The target was a DUF1842 domain-containing protein from Pseudomonas, and the sequence used may represent a single domain of it. Its binding site was a face of β-strands bordered by loops, offering hydrophobic side chains, charged groups and exposed backbone. All structures and binding effects described here were model predictions, not experimental findings.

Target sequence: MNSTRIDPIRYLNGESSKFGKFTATTIVVRHPSYPPPHSELRIIGNTPYGGGAHGVILVIQRSEINIGKYQIAEKSDVTAIYGYGEPSYFDNNGTLEIEAFNSKDQYVKGRFSFTSEIADTTVNGEFEITGFERNQIEHPTLSSD

Starting sequence of the 65-residue minibinder: MMTDEEIIAALAETLEELAEKSKPGILPWKLLEKVDDLAAALSVDSSEEARLAFERVYEIARNGQ

A model of the two together, with the target as the first chain:
Amino acid sequence: MNSTRIDPIRYLNGESSKFGKFTATTIVVRHPSYPPPHSELRIIGNTPYGGGAHGVILVIQRSEINIGKYQIAEKSDVTAIYGYGEPSYFDNNGTLEIEAFNSKDQYVKGRFSFTSEIADTTVNGEFEITGFERNQIEHPTLSSD
Amino acid sequence: MMTDEEIIAALAETLEELAEKSKPGILPWKLLEKVDDLAAALSVDSSEEARLAFERVYEIARNGQ
């Protein structure tokens, strides 16, 4: 060890009341997640399972990400998608808490708790992640006045 | 590294698969992964056609149909 080094913190862990625990082996944070005009924070954590994945996708479709609790609701700007096998389940309801967020440091920490009526389960979990995948599709800086 | 033409073709294919395989509130997880990969392949140099094709896929992938 040539120097003291702080390893990146990257985890997302969850548990379905019906289907058991998952520990993400694939973790992706995109901000912004999609090309313009979309502005959202997208947090993906999953592990391969049953021809698909066991995991979650958490979305905050807001231009500014503040610390606090957000209501997860179907067809809202804060949503959660639950994966268990080949299907992914939408229209979930609950809470996403952002405990820390710093875009410059590419850091996010939080927890989630929601019910998937379609999958008939409750899903709870936590994450702490450094390192975002930034989409280079932001509009170019103006080259003229 | 996908070309603009490859991105457009992949988006059209993804849209067809979403239309065929979606159910209310349920999409195949692997199609969502494909959407995320295609979004990441888009760049400032991508054509307006590629970006518009993505918007059609995005609307389905965002709302679960």

The binder laid a short strand against the target's Ser88 to Phe90 and covered the adjoining surface with its second and third helices. Each variant was made from, and compared with, the best design so far, called the parent.

Substituting Val44 to Pro and Arg51 to Tyr was predicted to make the binder bind better. Pro44, in a loop, gave up valine's contact with the target's Ile137. In the third helix, Arg51 had found no lasting partner, whereas Tyr51 rested against the target's Pro35. Aromatic rings pair well with proline, which may explain the gain, although neither substitution was tested alone. This variant became the parent.

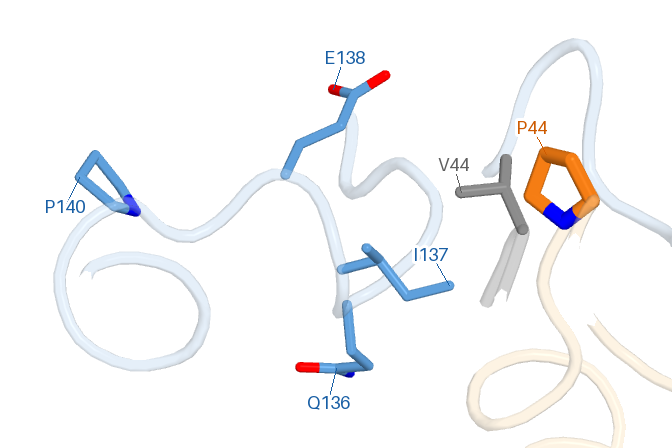
Val44 to Pro near the target's Gln136, Ile137 and Glu138, with the old side chain gray, the new one orange and target residues blue. These views use one predicted model apiece and draw its polar contacts as dashes; the text counts only contacts that most of the models share.

With Tyr58 to Leu and Ile60 to Ala, the modelled interaction was strongly disfavoured. From the third helix, Tyr58 had lain against the target's Tyr34 and His38 and hydrogen-bonded to Glu40 and Gln61. Leucine, shorter and lacking a hydroxyl, only grazed the target's Arg42. Position 60 engaged the target in neither form, but its smaller side chain could have affected the binder's fold. The parent was kept.

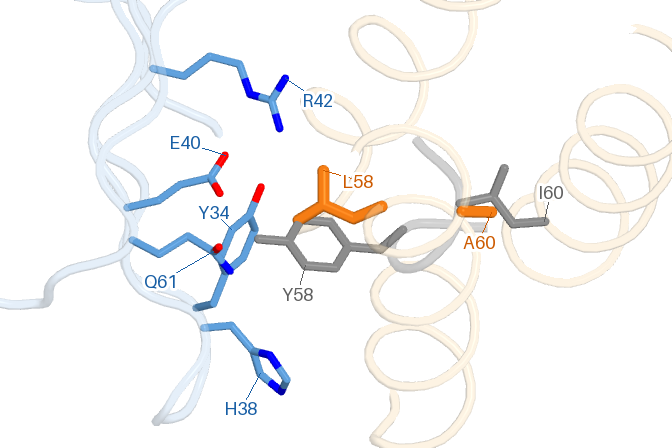
Tyr58 to Leu and Ile60 to Ala, with the target's Tyr34, His38, Glu40, Arg42 and Gln61.

Upon changing Pro28 to Arg and Phe54 to Tyr, the complex was predicted to form much less readily. Position 28, in the strand, remained at the margin of the target's Glu86 and Ser88. Tyr54, in the third helix, exchanged phenylalanine's contacts with the target's Tyr34 and Pro35 for a hydrogen bond to Arg42. The binder also shifted, and its Leu32 left the target's Phe90. Either this rearrangement or the loss of proline's rigidity could have been costly, and the parent stood.

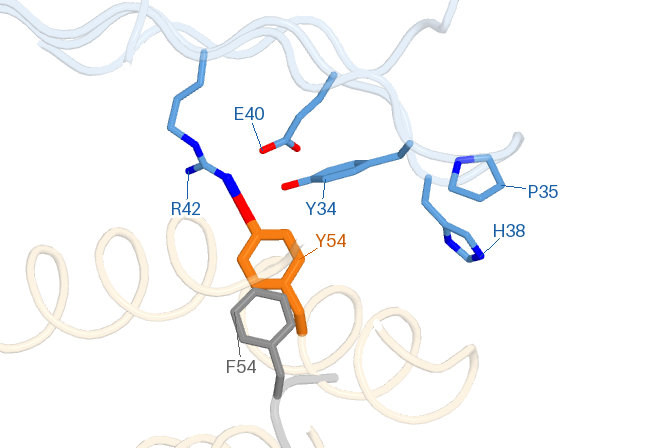
Phe54 to Tyr among the target's Tyr34, Pro35, His38, Glu40 and Arg42.

For Asp36 to Asn with Asn63 to Leu, the prediction was a large reduction in binding. Asp36, in the second helix, had formed a salt bridge with the target's Arg30. Asparagine hydrogen-bonded to Arg30 and Arg42 but offered no charge to complement them, a plausible cause of the loss. Leu63, in the third helix, turned a glancing contact with the target's Lys75 into a closer one. Neither substitution was retained.

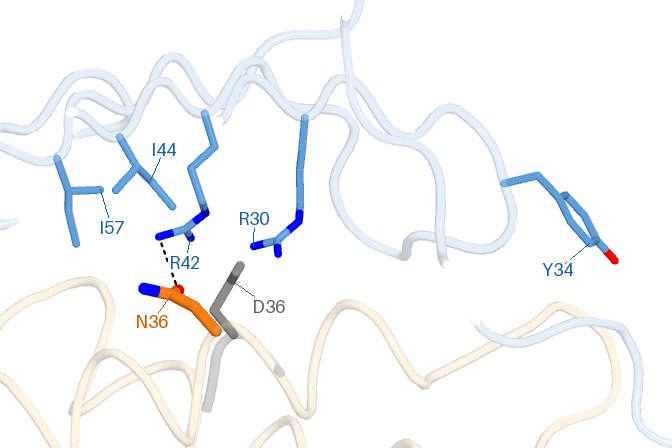
Asp36 to Asn beside the target's Arg30, Arg42 and Ile44.

The variant carrying Glu33 to Leu and Ala41 to Gly appeared, in the model, to bind far more strongly than the parent. Both positions lay in the second helix. Glu33 had only brushed the target's Asn46, whereas Leu33 settled against Ile44, and position 41 had no partner before or after. The binder repositioned, bringing its Leu32, Asp36 and Ala40 against the target's Ile57, Ile44 and Arg30, respectively, while some loop contacts lapsed. Replacing a charge with a hydrocarbon beside the target's isoleucines probably helped, though the glycine may have contributed. This variant became the parent.

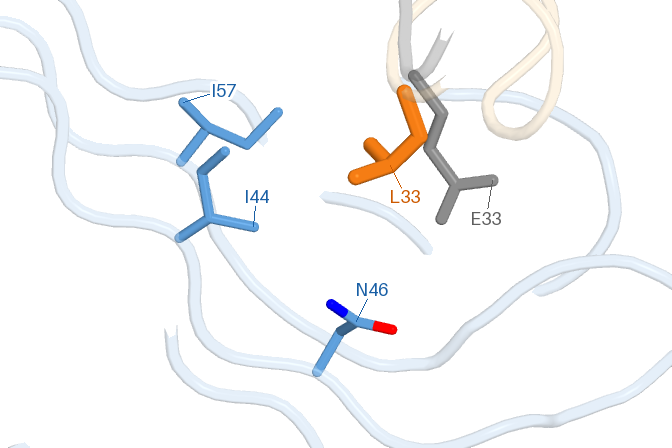
Glu33 to Leu near the target's Ile44, Asn46 and Ile57.

Substituting Lys30 to Arg and Leu33 to Gln, both in the second helix, was predicted to make binding much worse. Arg30 lost lysine's faint contact with the target's Gly51 and Gly52. Gln33 no longer reached the target's Ile44, and the binder's Leu32 and Asp36 came away from Ile57 and Ile44. This was consistent with a preference for a nonpolar residue at position 33, and the parent was kept.

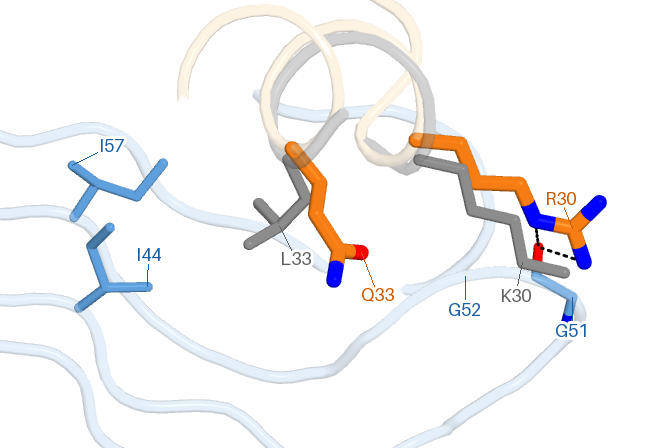
Lys30 to Arg and Leu33 to Gln, with the target's Ile44, Gly51, Gly52 and Ile57.

With Gly25 to Ala and Glu55 to Ala, the modelled interaction was essentially unaffected. Ala25, just before the strand, preserved the backbone hydrogen bond to the target's Phe90 and added a nonpolar contact with it. In the third helix, removing Glu55 relieved a repulsion with the target's Glu40 but sacrificed a hydrogen bond to Gln61. These effects may have cancelled, and the parent stood.

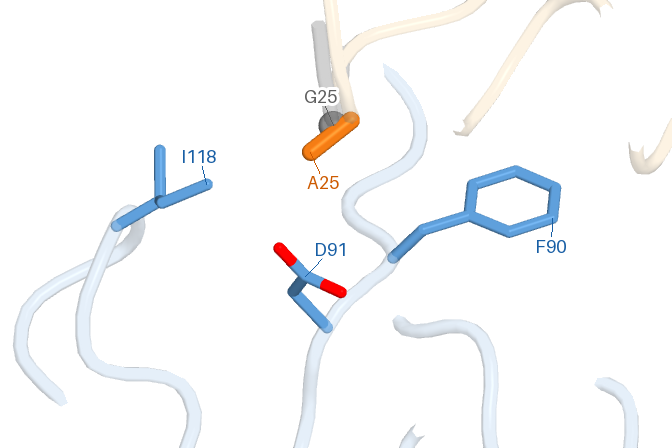
Gly25 to Ala beside the target's Phe90, Asp91 and Ile118.

Upon changing Trp29 to Asn and Ala40 to Tyr, the complex was predicted to form far less readily. At the start of the second helix, Trp29 had spread across the target's Asn46, Gly52, Ala53, Ile57, Gly83 and Ser88, where several small residues left room for a broad ring. Asn29 hydrogen-bonded to the target's Ala53, Glu86 and Ser88 but could not cover that surface. Tyr40 kept alanine's contact with the target's Arg30 and also reached Val28 and His139. The lost tryptophan burial probably outweighed these additions, and the variant was discarded.

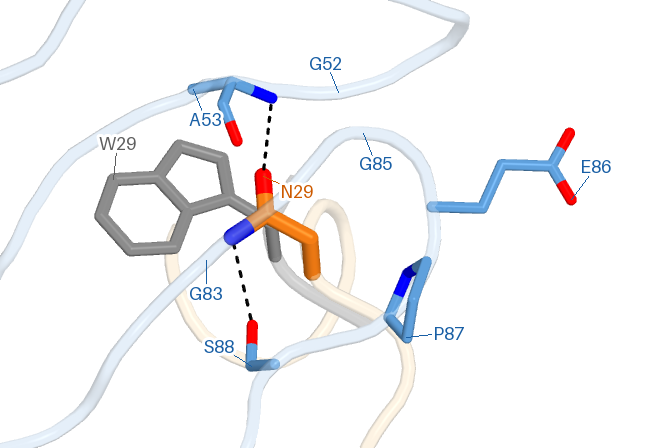
Trp29 to Asn among the target's Gly52, Ala53, Gly83, Glu86 and Ser88.

For Gly25 to Phe with Asp36 to Lys, the prediction was a severe reduction in binding. The model could not place this variant reliably, so its contacts were unknown. In the parent, Gly25 bonded to the backbone of the target's Phe90, and Asp36 formed salt bridges with the target's Arg30 and Arg42. Lysine would be expected to repel those arginines, although crowding by the phenylalanine could not be excluded. The parent was kept.

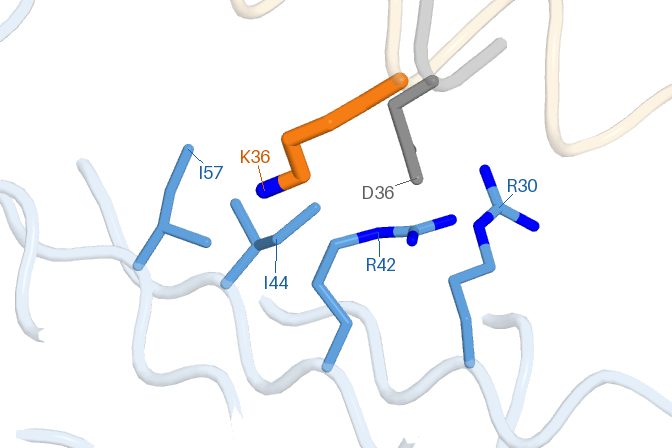
Asp36 to Lys, laid onto the parent's pose, near the target's Arg30, Arg42 and Ile44.

The variant carrying Asp36 to Glu and Asp37 to Leu appeared, in the model, to bind about as strongly as the parent. Both aspartates had paired with the target's Arg30, and both pairings disappeared, with Leu37 finding no new partner. Glu36 nevertheless kept the salt bridge to the target's Arg42 and the contact with Ile44. One acidic residue on this stretch of helix thus seemed sufficient, but the variant was not adopted.

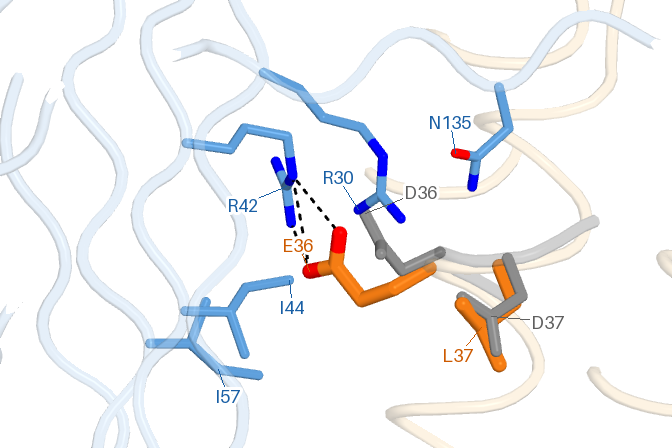
Asp36 to Glu and Asp37 to Leu, with the target's Arg30, Arg42 and Ile44.

Substituting Leu27 to Met and Ala50 to Val was predicted to make binding much worse. Met27, in the strand, reproduced leucine's hydrogen bonds to the target's Ser88 and its contact with Phe90. Val50, in the third helix, lost only a slight contact with the target's Tyr34. These local changes explained little, although elsewhere the binder's Asp36 and Ala40 fitted less closely against the target's Arg30. The parent stood.

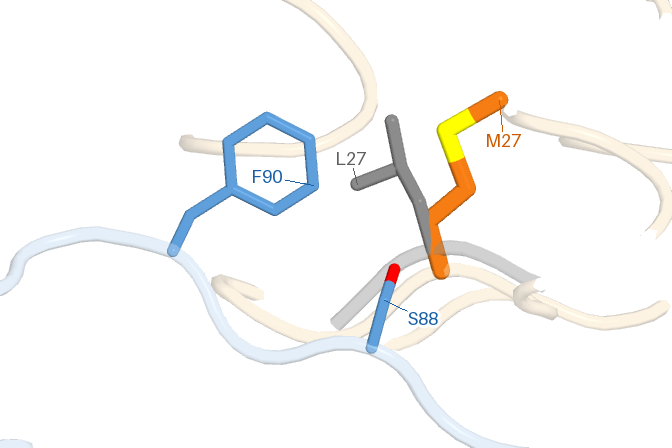
Leu27 to Met beside the target's Ser88 and Phe90.

With Ala50 to Gly and Phe54 to Arg, the modelled interaction was largely unaffected. Gly50 relinquished the slight contact with the target's Tyr34. Phe54, which in this parent leaned on the target's Arg42, gave way to an arginine that formed a salt bridge with Glu40 and bonded to the backbone of His38. It also sat close to the like charge of Arg42, and the binder's Asp36 lost the target's Arg30. Gains and losses apparently balanced, and the parent was kept.

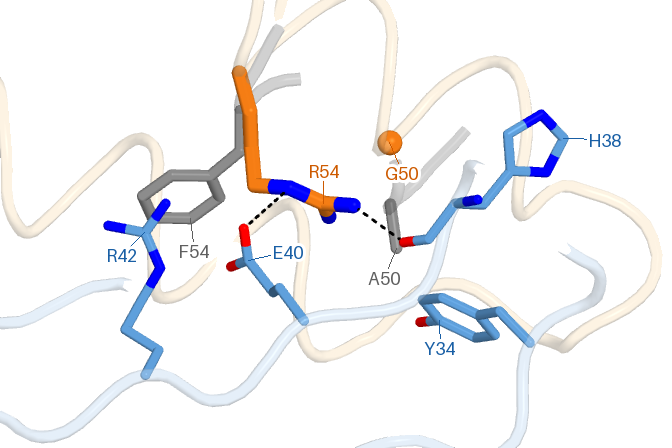
Ala50 to Gly and Phe54 to Arg, with the target's Tyr34, His38, Glu40 and Arg42.

Upon changing Leu32 to His and Ala50 to Phe, the complex was predicted to form much less readily. His32, in the second helix, occupied leucine's place against the target's Ile57, Ile81 and Phe90 and added a hydrogen bond to Ser88. Phe50 made fuller contact with the target's Tyr34. However, the binder's Leu33 and Asp36 left the target's Ile44. Burying a polar ring in a hydrophobic patch may have cost more than the new bond returned, and the variant was discarded.

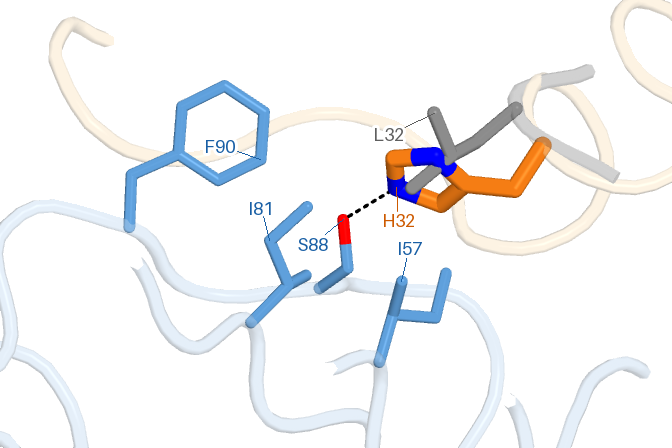
Leu32 to His among the target's Ile57, Ile81, Ser88 and Phe90.

For Phe54 to Ser with Tyr58 to Phe, the prediction was little change in binding. Ser54 replaced the ring contact on the target's Arg42 with hydrogen bonds to Arg42 and Glu40. Phe58 lost tyrosine's bond to Glu40 but lay against the target's Val59, Thr79 and Phe90. The hydroxyl at position 58 therefore seemed dispensable, at least with serine taking over its partner. The parent stood.

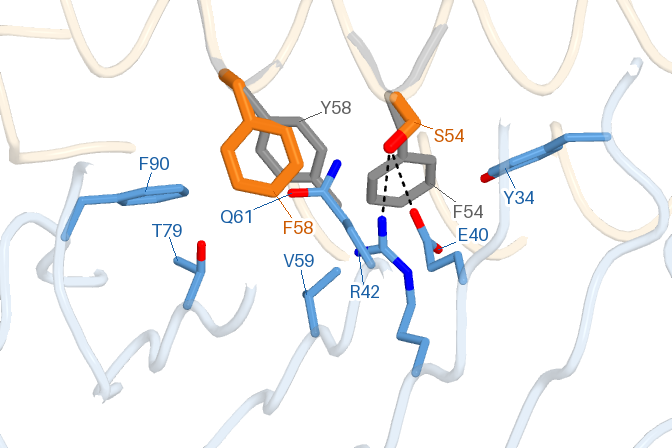
Phe54 to Ser and Tyr58 to Phe, with the target's Glu40, Arg42, Val59, Thr79 and Phe90.

The variant carrying Leu27 to Met and Ala61 to Arg appeared, in the model, to bind less strongly than the parent. Met27 again preserved the strand contacts. Arg61, in the third helix, kept alanine's contact with the target's Phe90, reached Glu74 and formed a salt bridge with Asp91, so these contacts did not explain the decline. Methionine had now featured in two weaker variants, perhaps because its flexibility carried a cost, but it was never tested alone. The parent was kept.

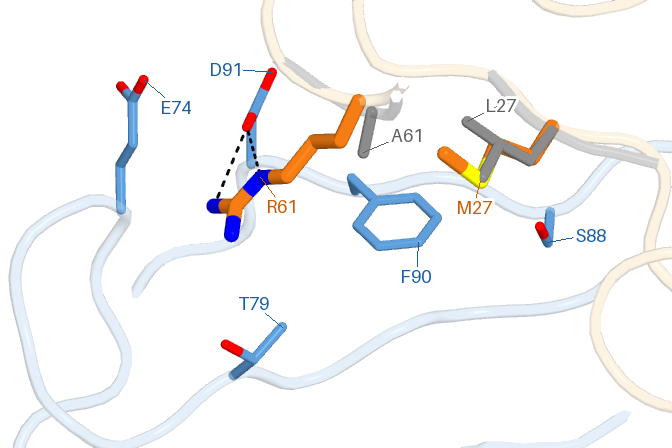
Leu27 to Met and Ala61 to Arg, with the target's Glu74, Ser88, Phe90 and Asp91.

Substituting Gly25 to Arg and Ile26 to Val was predicted to leave binding about the same. Arg25 retained the backbone bond to the target's Phe90, formed salt bridges with Glu74 and Asp91, and touched Ile118. Val26, in the strand, kept the target's Tyr89 but lost Ile118. Exposed salt bridges often yield little because they compete with water, which may have applied here. The variant was not adopted.

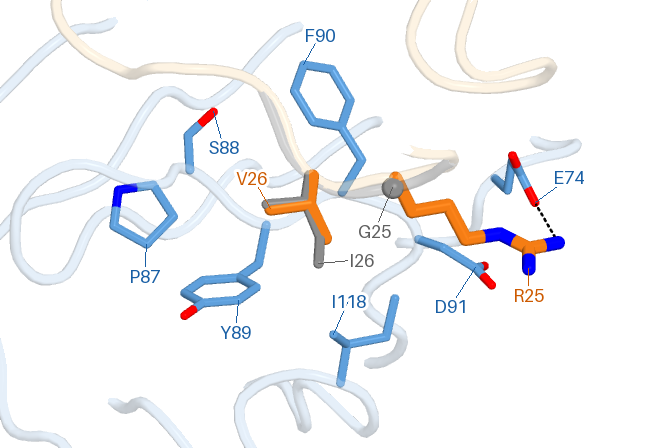
Gly25 to Arg and Ile26 to Val, with the target's Glu74, Tyr89, Phe90, Asp91 and Ile118.

With Ile26 to Val and Leu33 to Met, the modelled interaction was essentially unaffected. Here Val26 matched isoleucine's contacts with both Tyr89 and Ile118 of the target. Met33 stayed against the target's Ile44 and extended to Ile57, again suggesting that this position valued hydrophobic character over a particular shape. The parent stood.

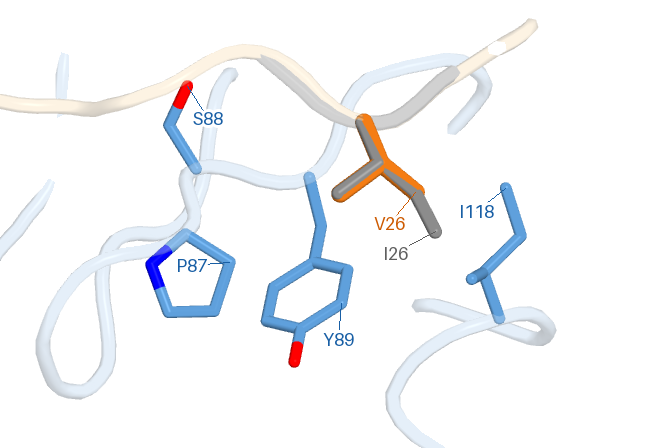
Ile26 to Val beside the target's Pro87, Tyr89 and Ile118.

The best design overall thus carried Glu33 to Leu, Ala41 to Gly, Val44 to Pro and Arg51 to Tyr. It was predicted to bind far better than the starting design, with a confidently modelled interface in which Tyr51 now lay against the target's Tyr34 and His38.

Final sequence: MMTDEEIIAALAETLEELAEKSKPGILPWKLLLKVDDLAAGLSPDSSEEAYLAFERVYEIARNGQ

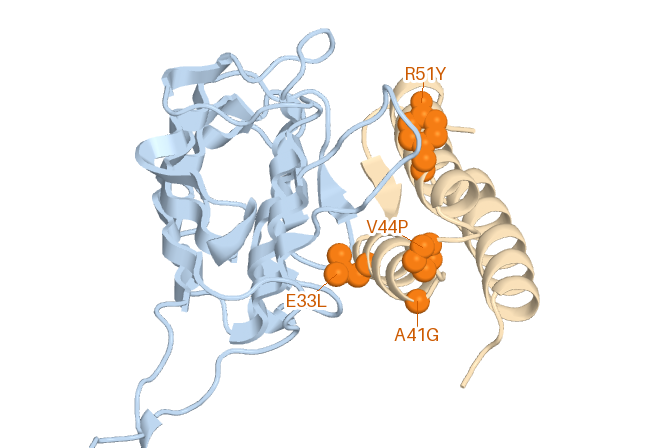
The final complex, with the target pale blue, the binder pale orange and the side chains that differ from the start as orange spheres.

Taken together, the predictions favoured a binder whose residues 25 to 27 paired through their backbone with the target's Ser88 and Phe90, with isoleucine or valine at 26 and leucine at 27. They favoured a hydrophobic second helix: tryptophan at 29 over the target's small residues, leucine at 32 against Ile57, Ile81 and Phe90, and leucine or methionine at 33 against Ile44. Position 36 was best kept acidic to complement the target's arginines. In the third helix, aromatic residues at 51 and 58 accompanied the better designs, while 54 accepted phenylalanine, arginine or serine.

Because substitutions came in pairs, the warnings were inferences. The predictions argued against polar residues at binder positions 29, 32 and 33, a neutral or positive residue at 36, and leucine at 58, with weaker cautions about methionine at 27 and side chains larger than alanine at 50. Extra salt bridges at the rim brought no predicted advantage, and new hydrogen bonds did not appear to compensate for disturbing the hydrophobic centre.